Shaping a nanobody against the ribonuclease VapC

The target was the bacterial ribonuclease VapC, with this sequence: MIVLDTNIVSEVMRPQPSASVLAWLNQQINHHLFITSVSIAEIGYGLRVLADGQRRKLLQSRFEQFIAQGFEYRILSFDNASARVYADIMGHRKEMGCPMSFPDAQIAAITRTHNSKLATRNIKDFQFCGLDLTNPFG

The starting binder was a nanobody of 115 residues: QVQLVESGGALVQPGGSLRLSCAASGFTFGAFATRWYRQAPGKEREWVAGMGFIDDSTSYEDSVKGRFTISRDDARNTVYLQMNSLKPEDTAVYYCNVLIGNNYWGQGTQVTVSS

The predicted pose of the binder on its target:
Amino acid sequence: MIVLDTNIVSEVMRPQPSASVLAWLNQQINHHLFITSVSIAEIGYGLRVLADGQRRKLLQSRFEQFIAQGFEYRILSFDNASARVYADIMGHRKEMGCPMSFPDAQIAAITRTHNSKLATRNIKDFQFCGLDLTNPFG
Amino acid sequence: QVQLVESGGALVQPGGSLRLSCAASGFTFGAFATRWYRQAPGKEREWVAGMGFIDDSTSYEDSVKGRFTISRDDARNTVYLQMNSLKPEDTAVYYCNVLIGNNYWGQGTQVTVSS
Repeated sequence: MIVLDTNIVSEVMRPQPSASVLAWLNQQINHHLFITSVSIAEIGYGLRVLADGQRRKLLQSRFEQFIAQGFEYRILSFDNASARVYADIMGHRKEMGCPMSFPDAQIAAITRTHNSKLATRNIKDFQFCGLDLTNPFG
Repeated sequence: QVQLVESGGALVQPGGSLRLSCAASGFTFGAFATRWYRQAPGKEREWVAGMGFIDDSTSYEDSVKGRFTISRDDARNTVYLQMNSLKPEDTAVYYCNVLIGNNYWGQGTQVTVSS
């Protein structure tokens, strides 16, 4: 089980993804790729703040289809179990002098709760969280 | 089940034109970035053109810019590659590609450009 952070989800939406990301995805034939409700919230907000009109409605509809068709049962929520793990991660990061943003700490907590790898471009942002990290960008 | 089926490959003379089609089932193209790749004999598969999800932005490999155009028909759930001013070096098997949690490829369609 590999959880994709928001930056990796955004990369797969591009017309030409990084060659390293594409090669990494081809190596994942036997793995299940998951996203979090936090990444859905982040991307959804980015769409919601676009200018009101037909374009925004179209992009919101496309995003709903991306979620439903691409990740139907592979969405992990920030729930009661993850909330307890979040407290531990945030506490430890504070002790290390390396505080995290709330979204990053939530993604880290969800990932650790499910004993999963996290795929991220920003390896340093997730240090000291008790995570197995990989950077598809190389 | 996600399926991609390419068609429209043919033998053409240099300077000729072809339109490739990629028909999809099991998903809707409008929700995903869509790409064309090609593989010449003895070569690795290379990216040719892509259409982004968010803004329908298009991007092209340098050697095909101005000659190839990617487009999408949402009503037919089909992506096209219009290829103009074809050259012998465009000879390859052409594949369409979509990324939906997994990396999906069609079977390919053969394009041959020779006199």

Residues are numbered sequentially along each chain, not by an antibody scheme. The site on VapC combined a loop from Arg14 to Pro17 with helical surfaces bearing nonpolar residues (Val12, Met13, Leu22, Leu25, Phe66) and polar ones (Asn26, Arg55, Arg62, Gln65, Gln69). Every structure and outcome here was computed, and none was measured. Each variant was built on the best design so far, called the template, and compared with it.

The first replacement was G30P in CDR1, where the glycine backbone hydrogen-bonded to the target's Arg62. Predicted affinity was essentially unchanged, and the template stayed. Proline kept the bond, which needed no particular side chain.

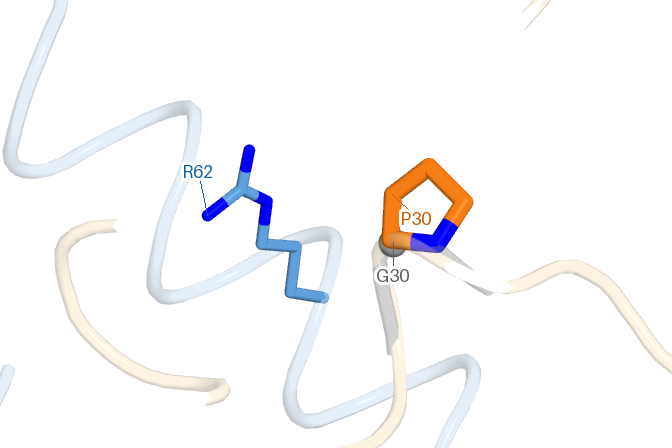
G30P beside the target's Arg62, with the old side chain in gray, the new one in orange and target residues in blue. Here and below, any dashes link polar atoms that lie close in one sampled model; only those that persist from model to model count as bonds in the text.

R35M+F53Y altered two well-connected residues. Arg35 in CDR1 hydrogen-bonded to the target backbone at Val12 and Arg14 and rested against Pro17. Phe53 in CDR2 lay against the target's Met13, Arg62 and Phe63, with backbone hydrogen bonds to Met13 and Arg62. The variant was predicted to bind worse and was dropped. It could not be placed reliably on VapC. Methionine cannot supply arginine's hydrogen bonds, and tyrosine adds a hydroxyl to largely nonpolar surroundings, so either could have been responsible.

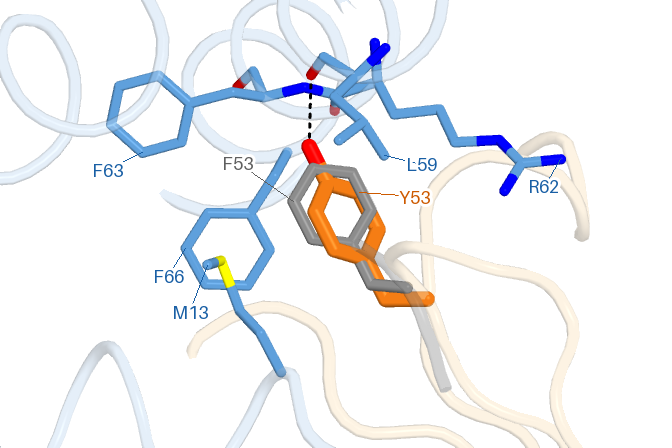
F53Y among the target's Met13, Leu59, Arg62, Phe63 and Phe66.

A31G removed a CDR1 methyl group that touched the target's Gln65. The score could hardly separate this variant from the template, which was retained. Gly31 made a backbone hydrogen bond to Gln65, and the binder picked up contacts with Pro15, Leu22 and Leu25, to no net benefit.

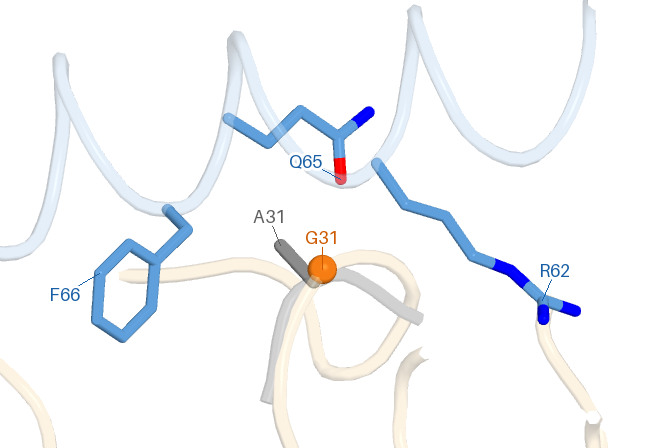
A31G near the target's Arg62, Gln65 and Phe66.

F32Y+F53Y added a hydroxyl both to Phe53 and to Phe32, a CDR1 ring lying against the target's Phe66, Gln69 and Gly70. Predicted affinity decreased sharply, and the pair was discarded. No dependable pose emerged. Burying hydroxyls without partners is costly, a plausible explanation that does not apportion the loss between them.

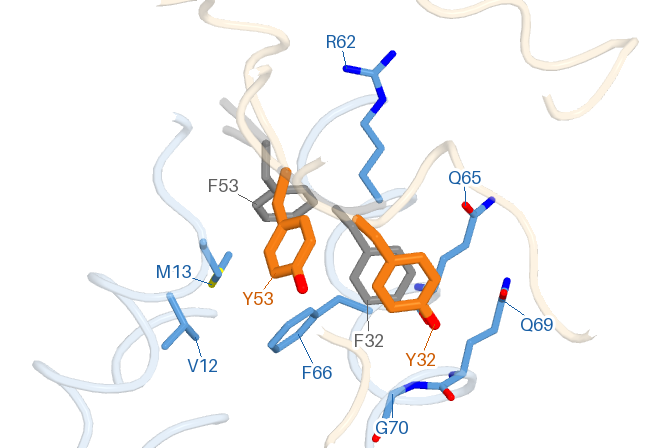
F32Y+F53Y with the target's Val12, Met13, Arg62, Gln65, Phe66, Gln69 and Gly70.

In G52N+N103H, the CDR2 glycine had only grazed the target's Met13, Arg14 and Pro15, while the CDR3 asparagine hydrogen-bonded to its Asn26. This variant was far inferior by the score and was set aside. Its placement was uncertain. A side chain at 52 may have crowded the target loop, or histidine may have fitted poorly at 103.

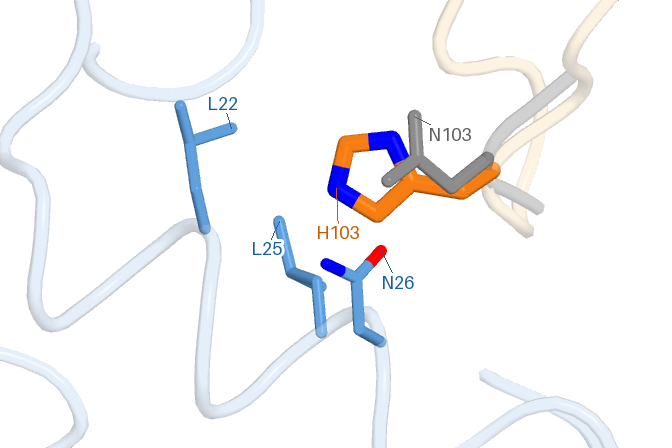
N103H near the target's Leu22, Leu25 and Asn26.

F53W enlarged the ring that sat against the target's Met13, Arg62 and Phe63. Predicted affinity held level, so phenylalanine remained. Tryptophan kept the Met13 backbone bond and reached Phe66, but lost Arg62, while the binder's Ile54 lost Met13. The gains and losses apparently cancelled.

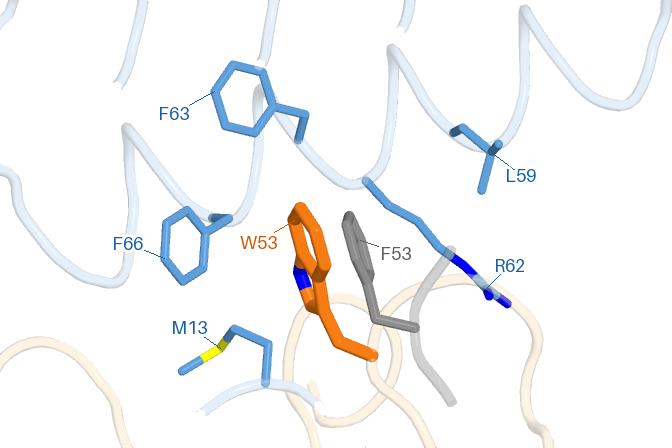
F53W among the target's Met13, Leu59, Arg62, Phe63 and Phe66.

R35D+S59E placed acids at Arg35, which bonded to the target backbone, and at Ser59 in CDR2, which touched the target's Pro15. The variant was predicted to bind much worse and went no further. The model found no convincing arrangement. Aspartate is short and cannot donate hydrogen bonds to backbone carbonyls, and glutamate offers little to a proline ring, so both were plausible liabilities.

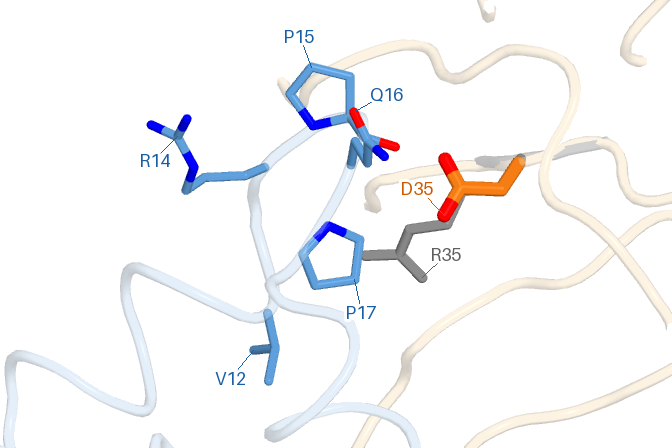
R35D, with the variant laid onto the template's pose, beside the target's Val12 and Arg14 to Pro17.

F53Y+S57N paired tyrosine at the Met13-facing position with a replacement of Ser57, a CDR2 residue that just brushed the target's Pro15. Predicted affinity decreased, and the template stood. Again the pose was unresolved. Tyr53 was common to three inferior variants, which cast suspicion on its hydroxyl, although it was never tested alone.

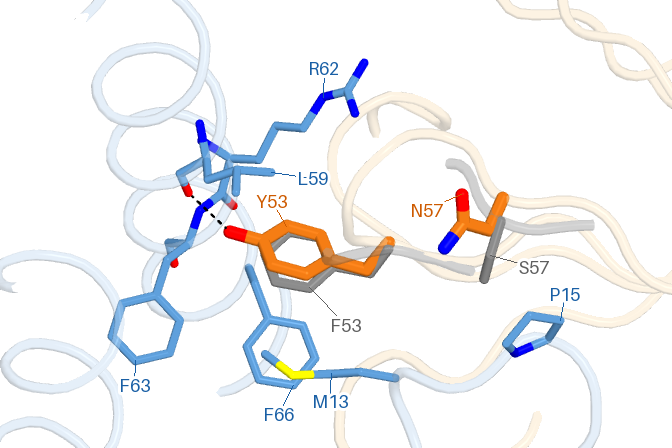
F53Y+S57N with the target's Met13, Pro15, Leu59, Arg62, Phe63 and Phe66.

F53L exchanged the ring against the target's Met13, Arg62 and Phe63 for a branched aliphatic group. Predicted affinity increased, and this variant became the template. Leucine kept both backbone bonds and traded Phe63 for Phe66. The binder's Asp56 gained a salt bridge to Arg55, its Arg35 met Pro15, and its Ile54 shifted from Leu59 to Leu47, while Gly30 lost its bond to Arg62 and Ile100 loosened from Gly70. A smaller nonpolar side chain probably let CDR2 settle more favorably.

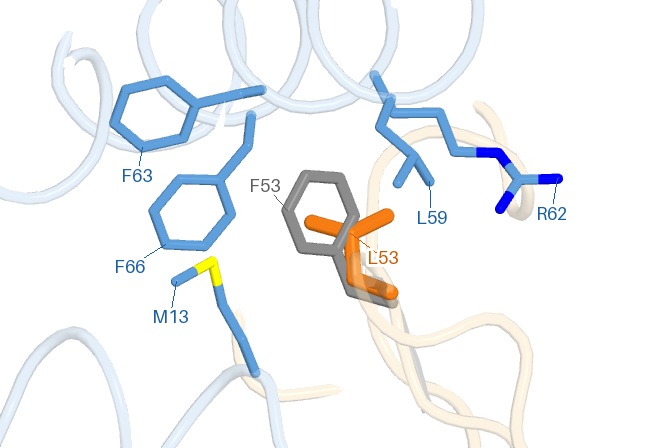
F53L among the target's Met13, Leu59, Arg62, Phe63 and Phe66.

I54E+Y104F changed Ile54, now against the target's Met13 and Leu47, and Tyr104 in CDR3, which scarcely reached its Asn30. By the score the variant was greatly inferior, and it was rejected. Glu54 formed a salt bridge with Arg55 and touched Leu59, and Phe104 made no steady contact. Although Gly30 regained Arg62, the binder's Asp56 lost Arg55, and Leu53 lost Phe66 and its backbone bond to Met13. The new bridge seemingly displaced an existing one at the expense of nonpolar packing, though Y104F may also have contributed.

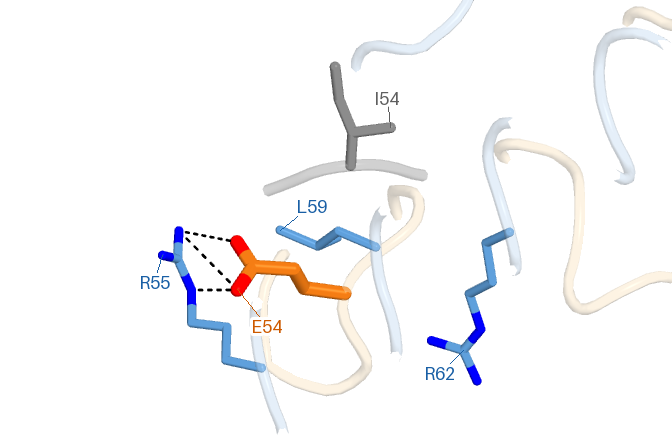
I54E, with the template laid onto the variant's pose, near the target's Arg55, Leu59 and Arg62.

R35W+L53E replaced Arg35, by then bonded to the target backbone at Val12, Arg14 and Pro15, and Leu53, which lay against Met13, Arg62 and Phe66. Predicted affinity decreased steeply, and neither replacement was kept. No trustworthy complex was obtained. Tryptophan probably could not reproduce arginine's bonds, and glutamate brought a charge to a mostly nonpolar patch.

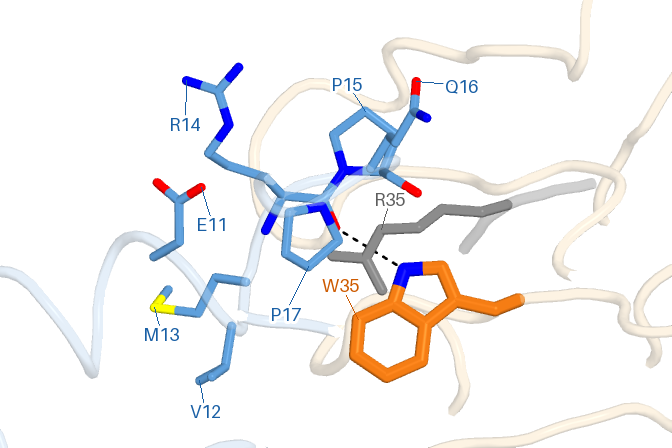
R35W beside the target's residues Glu11 to Pro17.

A33F greatly enlarged a CDR1 residue that touched the target's Met13. The variant was predicted to bind far worse, so alanine stayed. The binder no longer had a well-defined pose, most likely because a space suited to a methyl group could not hold a ring.

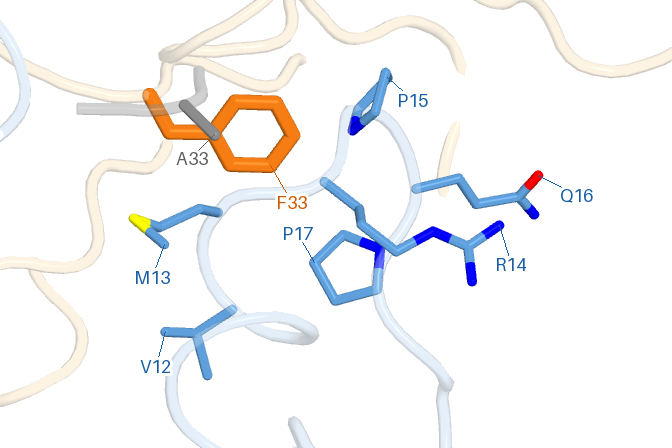
A33F beside the target's residues Val12 to Pro17.

L99F enlarged a CDR3 residue lying against the target's Val12, Pro17 and Leu25. This variant was superior by the score and took over as the template. Phenylalanine gave up Pro17 but kept Val12 and Leu25 and reached Leu33, Phe66 and Phe71. It appeared to fill a hydrophobic pocket more completely, outweighing the contacts lost between the binder's Phe32 and Gly70 and between its Arg35 and Pro15.

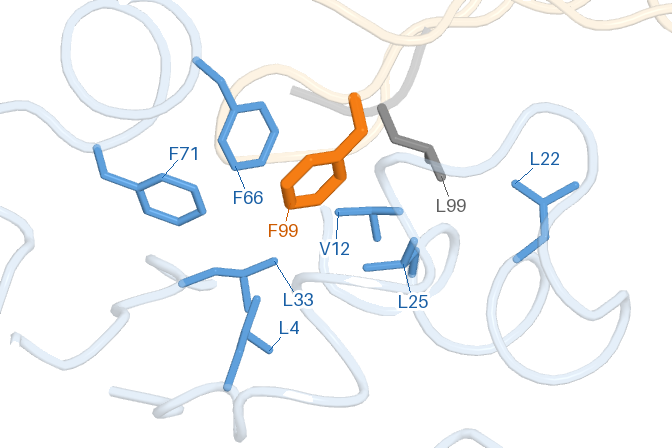
L99F among the target's Leu4, Val12, Leu22, Leu25, Leu33, Phe66 and Phe71.

S57D+I100V involved two peripheral residues, Ser57 near the target's Pro15 and Ile100 in CDR3, which skimmed its Gln69, Gly70 and Arg74. The variant was predicted to bind better, and both replacements were carried forward. Asp57 and Val100 still made only glancing contacts, which did not explain the gain.

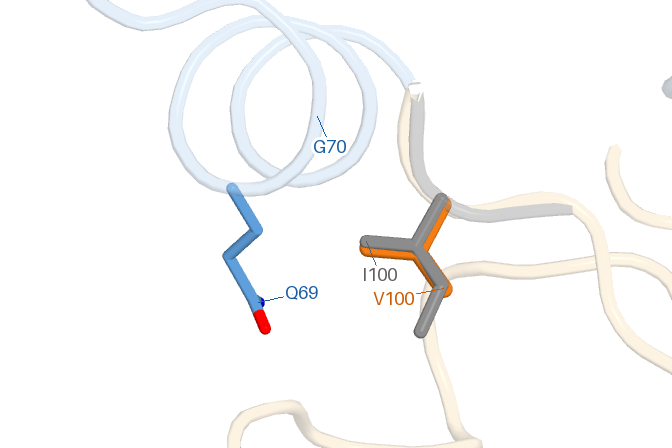
I100V beside the target's Gln69 and Gly70.

G30S+N103L changed Gly30, now only loosely touching the target's Arg62, and Asn103, which met its Leu25 and hydrogen-bonded to its Asn26. Predicted affinity increased, giving a new template. Ser30 restored the backbone bond to Arg62, and Leu103 nestled against Leu22, Leu25 and Asn26. Covering the target's leucines may have been worth more than the lost hydrogen bond, but the two contributions were not separated.

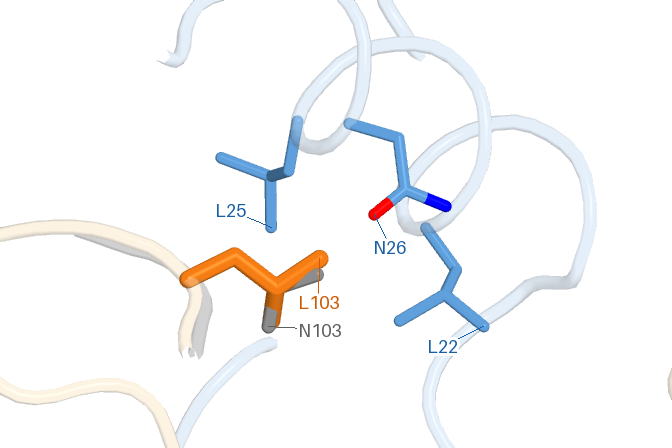
N103L against the target's Leu22, Leu25 and Asn26.

D57N removed the charge from the residue at the edge of the target's Pro15. The variant was predicted to bind about equally well, and aspartate was retained. Asn57 remained marginal, and the binder's Ser30 lost its bond to Arg62. Neither that bond nor the charge at 57 seemed to matter much.

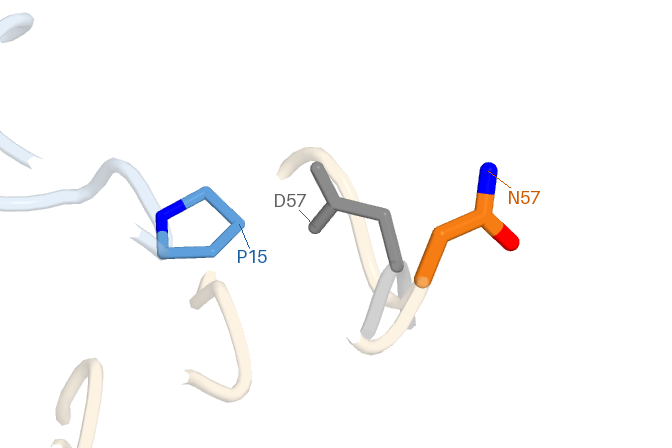
D57N near the target's Pro15.

The best design overall carried G30S+F53L+S57D+L99F+I100V+N103L. It had a confidently modelled interface and was predicted to bind far better than the start. Its sequence was: QVQLVESGGALVQPGGSLRLSCAASGFTFSAFATRWYRQAPGKEREWVAGMGLIDDDTSYEDSVKGRFTISRDDARNTVYLQMNSLKPEDTAVYYCNVFVGNLYWGQGTQVTVSS

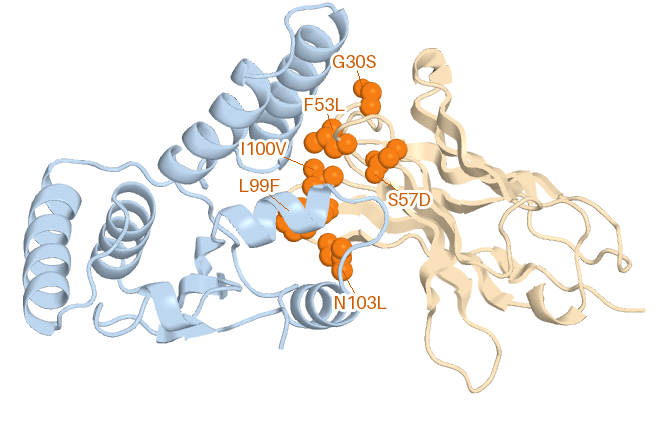
The final complex, with VapC in pale blue, the nanobody in pale orange and the side chains that differ from the start as orange spheres.

The predictions favored nonpolar side chains sized to their places. On the binder, that meant phenylalanine at 99 in the pocket around the target's Phe66 and Phe71, leucine at 53 and a small alanine at 33 against Met13, and probably leucine at 103 over Leu22 and Leu25. Phe32 and Ile54 completed this surface. The polar contacts that persisted included Arg35 to the target backbone, the backbone of residue 53 to Met13, Thr28 to Gln69, and Asp56 to Arg62, later joined by Arg55. Positions 30, 31 and 57 tolerated the changes tried singly.

The clearest thing to avoid was bulk at 33. The predictions also disfavored variants that replaced Arg35, put tyrosine at 32 or 53, or put an acid at 53 or 54, as well as those with Asn52, Glu59 or His103, although all of these were tested only in pairs.